# Designing a helical binder for a phage gp6-like connector protein

A tyrosine projects from a helix of the phage gp6-like head-tail connector protein from Enterobacteriaceae, offering a ring to pack against and a hydroxyl for hydrogen bonds. Both helices of a 72-residue starting minibinder met there. Every structure and effect on binding described here is a computed estimate, and none was measured.

Target sequence: MKLTSADIKIQLRMDPAFTEHDAYFESLIAAAKRSIERDYYCHLVDEDSENEPVMDGVRVVAMEEDIALAIKYLVADAYLNNFQGAWLDTQAVRALLFPIMEHTV

Starting binder: SERRIRIRMILEEIIELIENIQEIIEHAKEEEESSDDDDEDAEEEIEMSINMIKFLLAMLKDAIEELIEALS

A model of the two together, with the target as the first chain:
Amino acid sequence: MKLTSADIKIQLRMDPAFTEHDAYFESLIAAAKRSIERDYYCHLVDEDSENEPVMDGVRVVAMEEDIALAIKYLVADAYLNNFQGAWLDTQAVRALLFPIMEHTV
Amino acid sequence: SERRIRIRMILEEIIELIENIQEIIEHAKEEEESSDDDDEDAEEEIEMSINMIKFLLAMLKDAIEELIEALS
């Protein structure tokens, strides 16, 4: 699946016609994906990237609903806190990302 | 090698963070160019862009620190 600024706006209960912050949401989505990839030693793929070449030895993880929801929480939190501080780190977010951990073993 | 793979992943993250920062800078420039100096909404948008750049720069610094450690 593909996560976009429209999905973040739904999470935040924002007017979908308000597009002035779309750049922030797209950048935060990209940054969150890279943070997860670094922390879990993987490459996340969605509909747009499933045919892209991947480095040998890098584990490929499909972007599923639980990972997408975790990213929504991360992005919404960063936005609501005016980009202050680090990524949200809660049991709920860790639980959503746990399936990635199972593939690490 | 696993070390080489790790280094390449960090470098790709660094590149993407720089690209994200450049995108936010362009967003802020477009907002400033499309408004006058007294536009309160434009000033808030520029302040948000600065905060986002700071956020991305903190991530960039963390990624560079991990790169240095990976090269040690």

The tyrosine was target Y24. From it, the binder's first helix ran past target S27, R34 and R38 toward Y41 and M55. The second helix covered a largely nonpolar patch formed by target L28, A78, F83 and W87. Each variant was made from the best design so far, and all edits refer to the binder.

## The surroundings of target Y24 and the first helix

After R6K, R8M and M48F, predicted binding was far worse than that of the starting design. Binder K6 still lay against target Y41 but lost the arginine's packing and backbone hydrogen bond with target R38. Binder M8 only grazed target M55, while F48 kept the methionine's partners and added target Y79. The loss could not be assigned to any one edit.

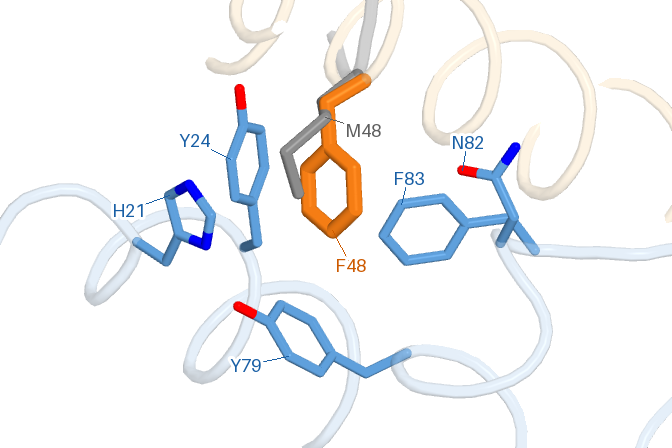
M48F beside target H21, Y24, Y79, N82 and F83, with the old side chain gray, the new one orange and target residues blue. Dashes in these pictures mark polar contacts in a single prediction; a bond that most other predictions lack is treated as absent in the text.

The predicted effect of E13Y, I24L and E45I was to weaken binding. Binder Y13 exchanged a salt bridge with target R38 for a hydrogen bond to target S35, and L24 lost touch with target A23. Binder I45 removed a like-charge pairing with target E20, but gave up side-chain hydrogen bonds to target H21 and Y24. The lost polar contacts may have outweighed that relief.

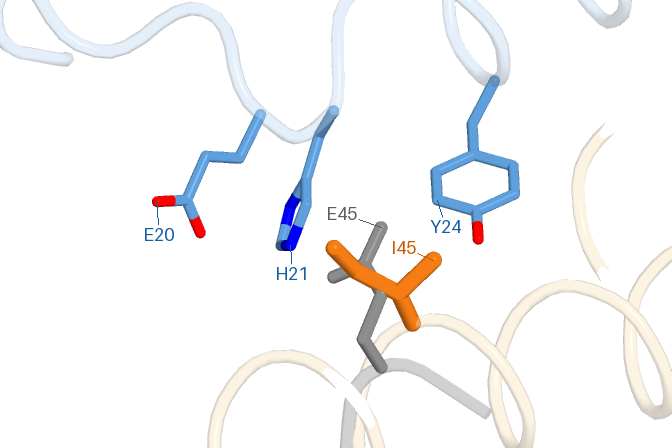
E45I near target E20, H21 and Y24.

M52E alone was predicted to be highly unfavorable for binding. The binder's methionine had rested against target Y24, S27, L28 and F83. Glutamate hydrogen-bonded to S27 but no longer reached L28. Burying a carboxylate among nonpolar groups strips it of water, a cost that the new bond probably could not repay.

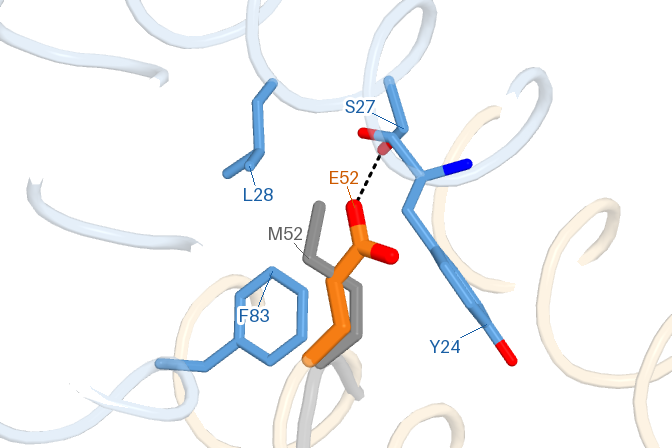
M52E among target Y24, S27, L28 and F83.

Once I5Q, E16Q and N51V were made, the binder was expected to grip far more loosely. Binder Q5 moved from target G57 to M55 and V58 and hydrogen-bonded to the backbone of target D56. Binder V51 touched target N82 as well as F83. Despite these additions, neutral Q16 could not keep the salt bridge to target R34, one possible source of the loss.

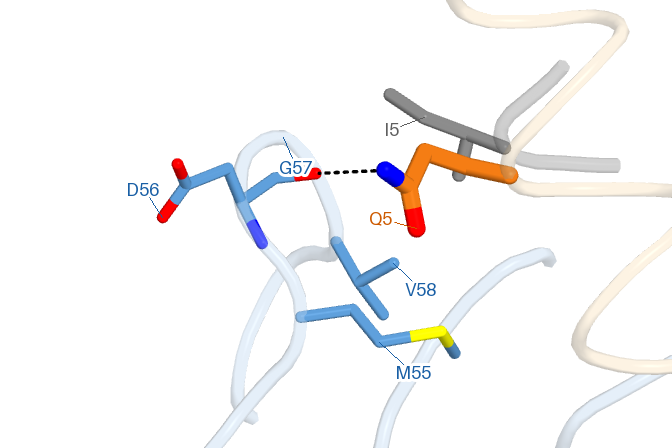
I5Q beside target M55, D56, G57 and V58.

R8M, M9L and I24H, placed in the starting design, shifted predicted binding favorably, and this variant became the best design so far. Binder M8 and L9 kept the packing on target M55 and Y41, respectively. Binder H24 stayed against target A23 and Y24 and added a hydrogen bond to target S27, plausibly because histidine combines a flat ring with polar nitrogens. Binder R6 lost its hydrogen bond to target R38 here too, so that bond alone seems a poor explanation for the earlier result with R6K.

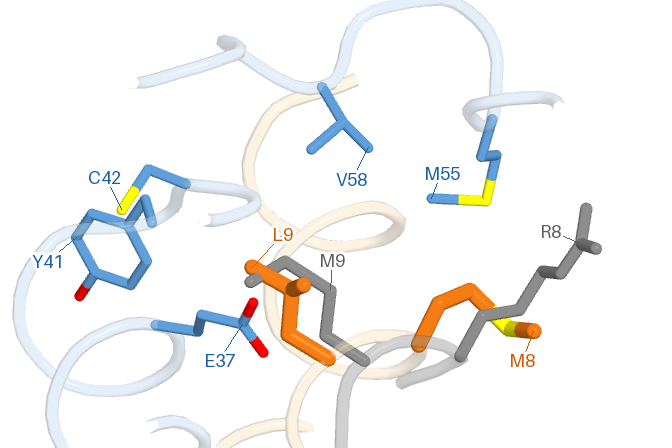
M9L and R8M near target E37, Y41, C42, M55 and V58.

With I10D, I25A and M52V, predicted binding was worse than that of the best design so far. Binder D10 largely withdrew from target R38, against which isoleucine had packed, and position 25 had no lasting target contact in either form. The shorter binder V52 retained target Y24 and F83 but lost S27 and L28. As with glutamate, leaving L28 less covered may have mattered.

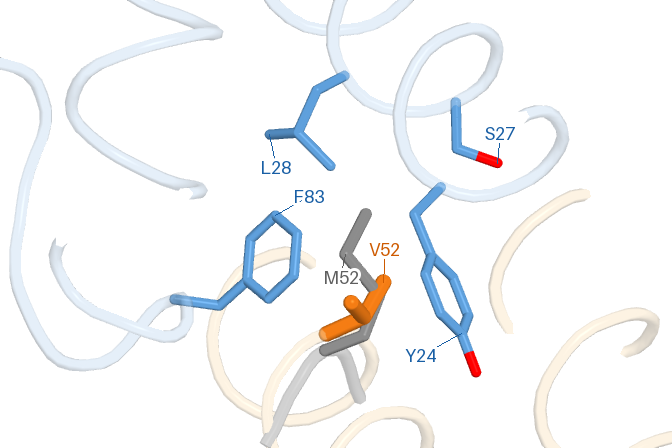
M52V among target Y24, S27, L28 and F83.

## The target's F83 loop and the interface edges

The predicted effect of A58R was to strengthen binding, and the edit was carried forward. The binder's alanine had made no steady contact with the target, whereas arginine hydrogen-bonded to the backbone of target F83 and G85. Loops often expose carbonyl oxygens, and a long side chain tipped with hydrogen-bond donors is well suited to reach them. This probably accounted for the gain.

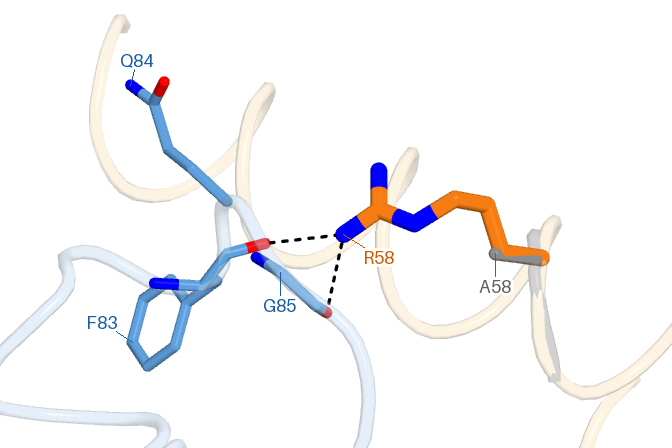
A58R beside target F83, Q84 and G85.

Together, E2L, E16K and R58H were predicted to be unfavorable for binding. Binder L2 gained packing on target Y41, but K16 placed a positive charge next to target R34, where there had been a salt bridge. The shorter binder H58 lost the hydrogen bonds to the loop. Either of those two changes could have outweighed the new packing.

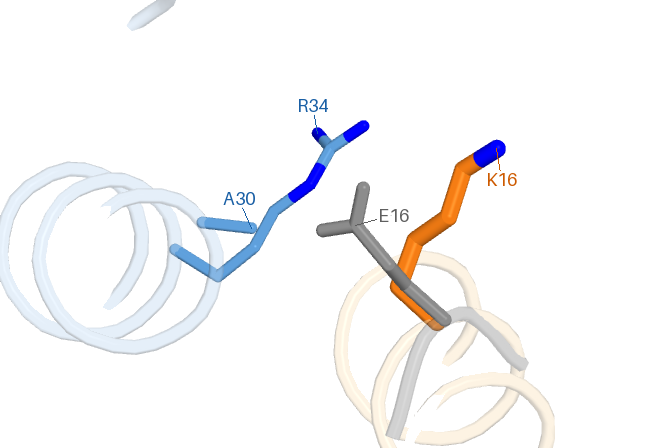
E16K near target A30 and R34.

Once D41E was made, the binder was expected to grip about as tightly as before. Neither side chain made steady contact with the target, and the charge was unchanged. The edit was not kept.

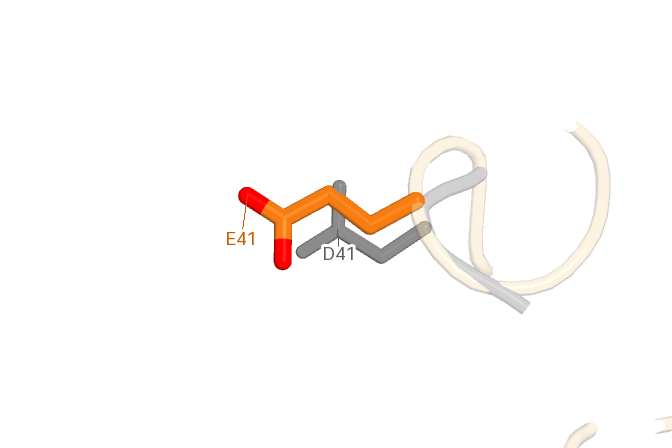
D41E, with no target residue close enough to be drawn.

I10L, N20A and S49A left predicted binding about where it was and were not retained. Binder L10 packed on target R38 as isoleucine had, and position 20 only brushed the target before and after. Binder A49 lost the serine's side-chain hydrogen bond to target Y24 but kept the backbone one, suggesting that the serine hydroxyl was dispensable.

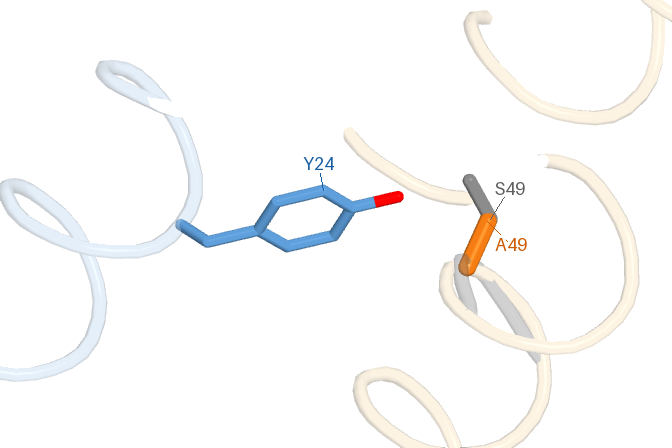
S49A beside target Y24.

## The nonpolar patch and its rim

After E2R, M52A and L56F, predicted binding was better than that of the best design so far, and all three edits were carried forward. Binder R2 packed on target Y41, where glutamate had made no lasting contact. Binder A52, like valine earlier, touched only target Y24 and F83. This time, however, binder F56 covered target S27, L28 and A31, where leucine had merely grazed A31. The ring apparently took over the surface that methionine vacated, although no variant separated the contributions of these edits.

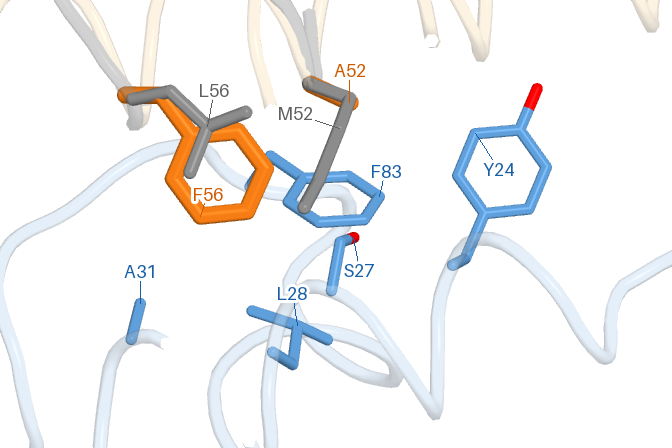
M52A and L56F among target Y24, S27, L28, A31 and F83.

The computed effect of I15K, N20A and M48F was neither to strengthen nor to weaken binding. Binder position 15 stayed clear of the target. Binder N20 had been hydrogen-bonded to the backbone of target S27 in this background, and alanine gave up that bond. Binder F48 added contact with target N82, while binder N51 lost its hydrogen bond to the same residue. The variant was set aside.

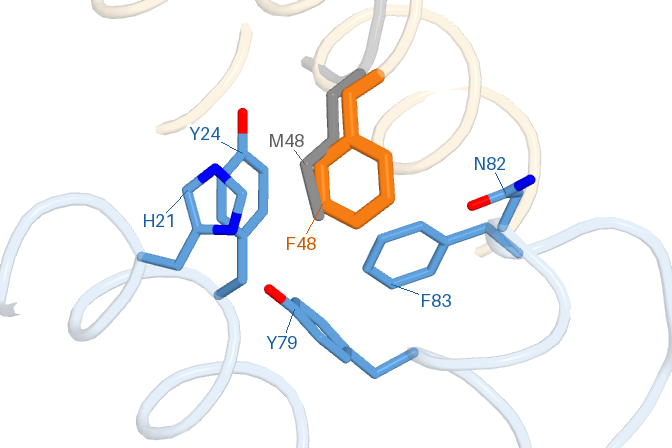
M48F beside target H21, Y24, Y79, N82 and F83.

R2F, M8L and R58F were predicted to be highly unfavorable for binding. Binder L8 preserved the packing on target M55, but F2 scarcely reached target Y41. Binder F58, whose side chain cannot donate hydrogen bonds, lost contact with the target's F83 and G85 backbone. This agreed with the apparent value of arginine at 58, though the other edits may have shared the cost.

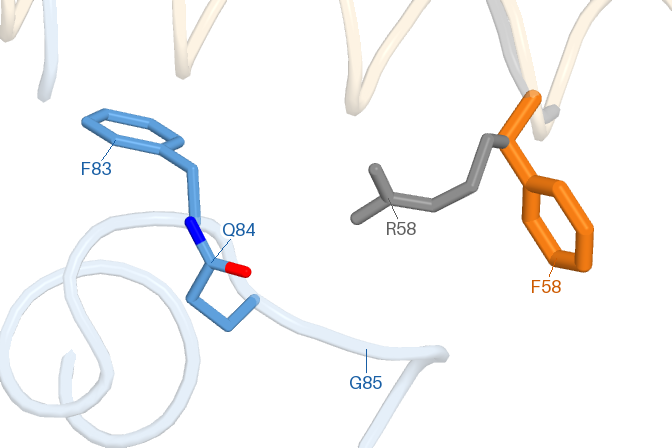
R58F near target F83, Q84 and G85.

Once M48F was made on its own, the binder was expected to grip about as tightly as the best design so far. The ring kept target H21, Y24, Y79 and F83 and added N82. Meanwhile, binder E45 lost its backbone hydrogen bond to target Y24, and binder N51 its bond to target N82. Extra packing and lost bonds may have cancelled, and methionine stayed.

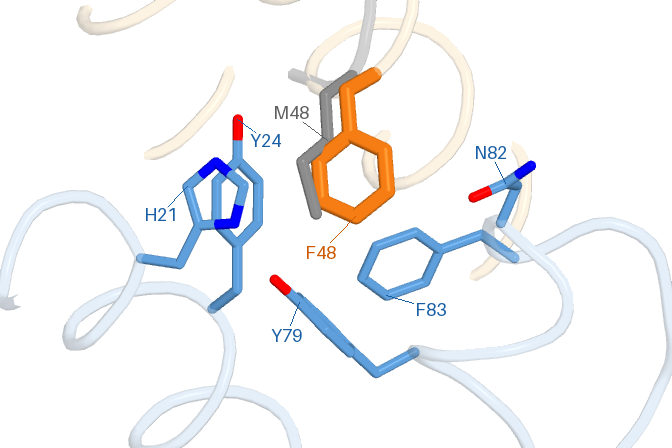
M48F alone, with target H21, Y24, Y79, N82 and F83.

N20A, D39S and M59L left predicted binding essentially unchanged and were not adopted. Binder A20 again gave up the hydrogen bond to target S27, and S39 lay in the binder's loop without steady target contact. Binder L59 rested on target W87 as methionine had, suggesting that either nonpolar side chain suited the indole ring.

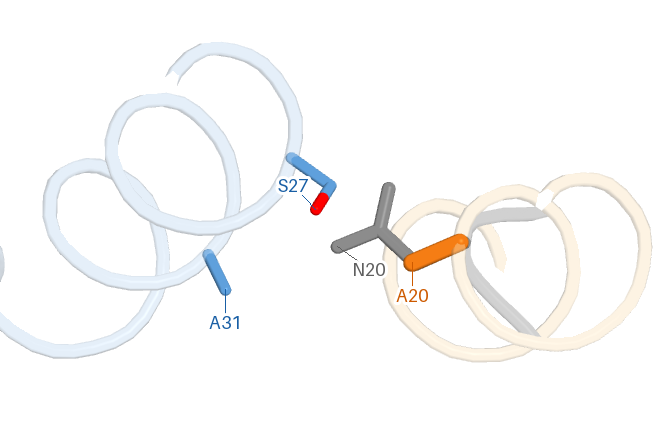
N20A near target S27 and A31.

After D38E, M48F and M59L, predicted binding was on par with that of the best design so far, which remained in place. Binder E38 made no lasting target contact, F48 again traded a neighbor's hydrogen bond for packing on target N82, and L59 stayed on target W87. A new hydrogen bond from binder E13 to target S35 brought no evident benefit.

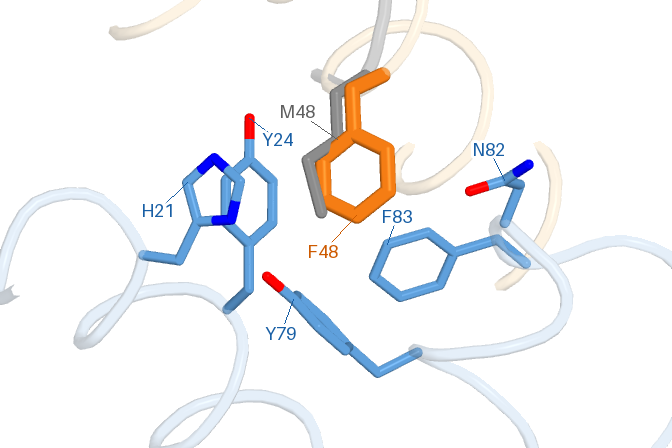
M48F with target H21, Y24, Y79, N82 and F83.

The modelled effect of E31L, M48F and M59L was neither a gain nor a loss in binding, and they were not kept. Binder position 31 stayed off the target, while F48 and L59 packed as before. Binder S49 lost its hydrogen bonds to target Y24, a further hint that this serine contributed little.

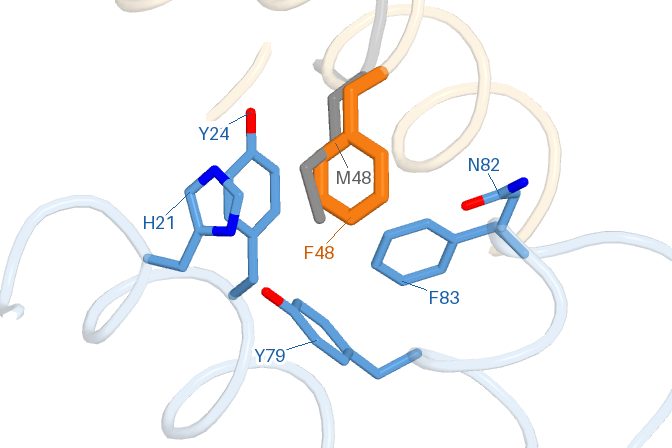
M48F amid target H21, Y24, Y79, N82 and F83.

## What the predictions favor

The best design overall combined E2R, R8M, M9L, I24H, M52A, L56F and A58R. It was predicted to bind far better than the starting design, and its interface was modelled with confidence.

Final binder: SRRRIRIMLILEEIIELIENIQEHIEHAKEEEESSDDDDEDAEEEIEMSINAIKFFLRMLKDAIEELIEALS

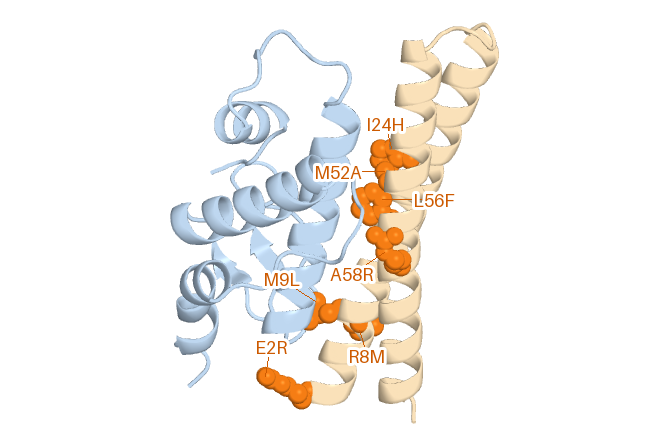
The whole final complex, with the target pale blue, the binder pale orange and side chains that differ from the start shown as orange spheres.

The predictions favor nonpolar cover over target L28, A31, F83 and W87. Binder F55 with a small A52 and an aromatic F56 provided it, with methionine or leucine at 59 and methionine or phenylalanine at 48. They disfavor glutamate at binder 52, and probably any shortening there that leaves target L28 less covered.

Around that patch, the clearest preference is for arginine at binder 58, donating hydrogen bonds to the target's F83 and G85 backbone. Variants with histidine or phenylalanine there fared worse. Near target Y24, the favored design had hydrogen-bonding side chains at binder 24 and 45, whereas those at 20 and 49 appeared replaceable.

Along the first helix, the predictions favor glutamates at binder 12, 13 and 16 facing target R34 and R38, and side chains at 2, 8 and 9 able to pack on target Y41 and M55. Most of these preferences rest on combined edits and are less certain. They nevertheless argue against removing those acidic groups or placing a positive charge opposite target R34.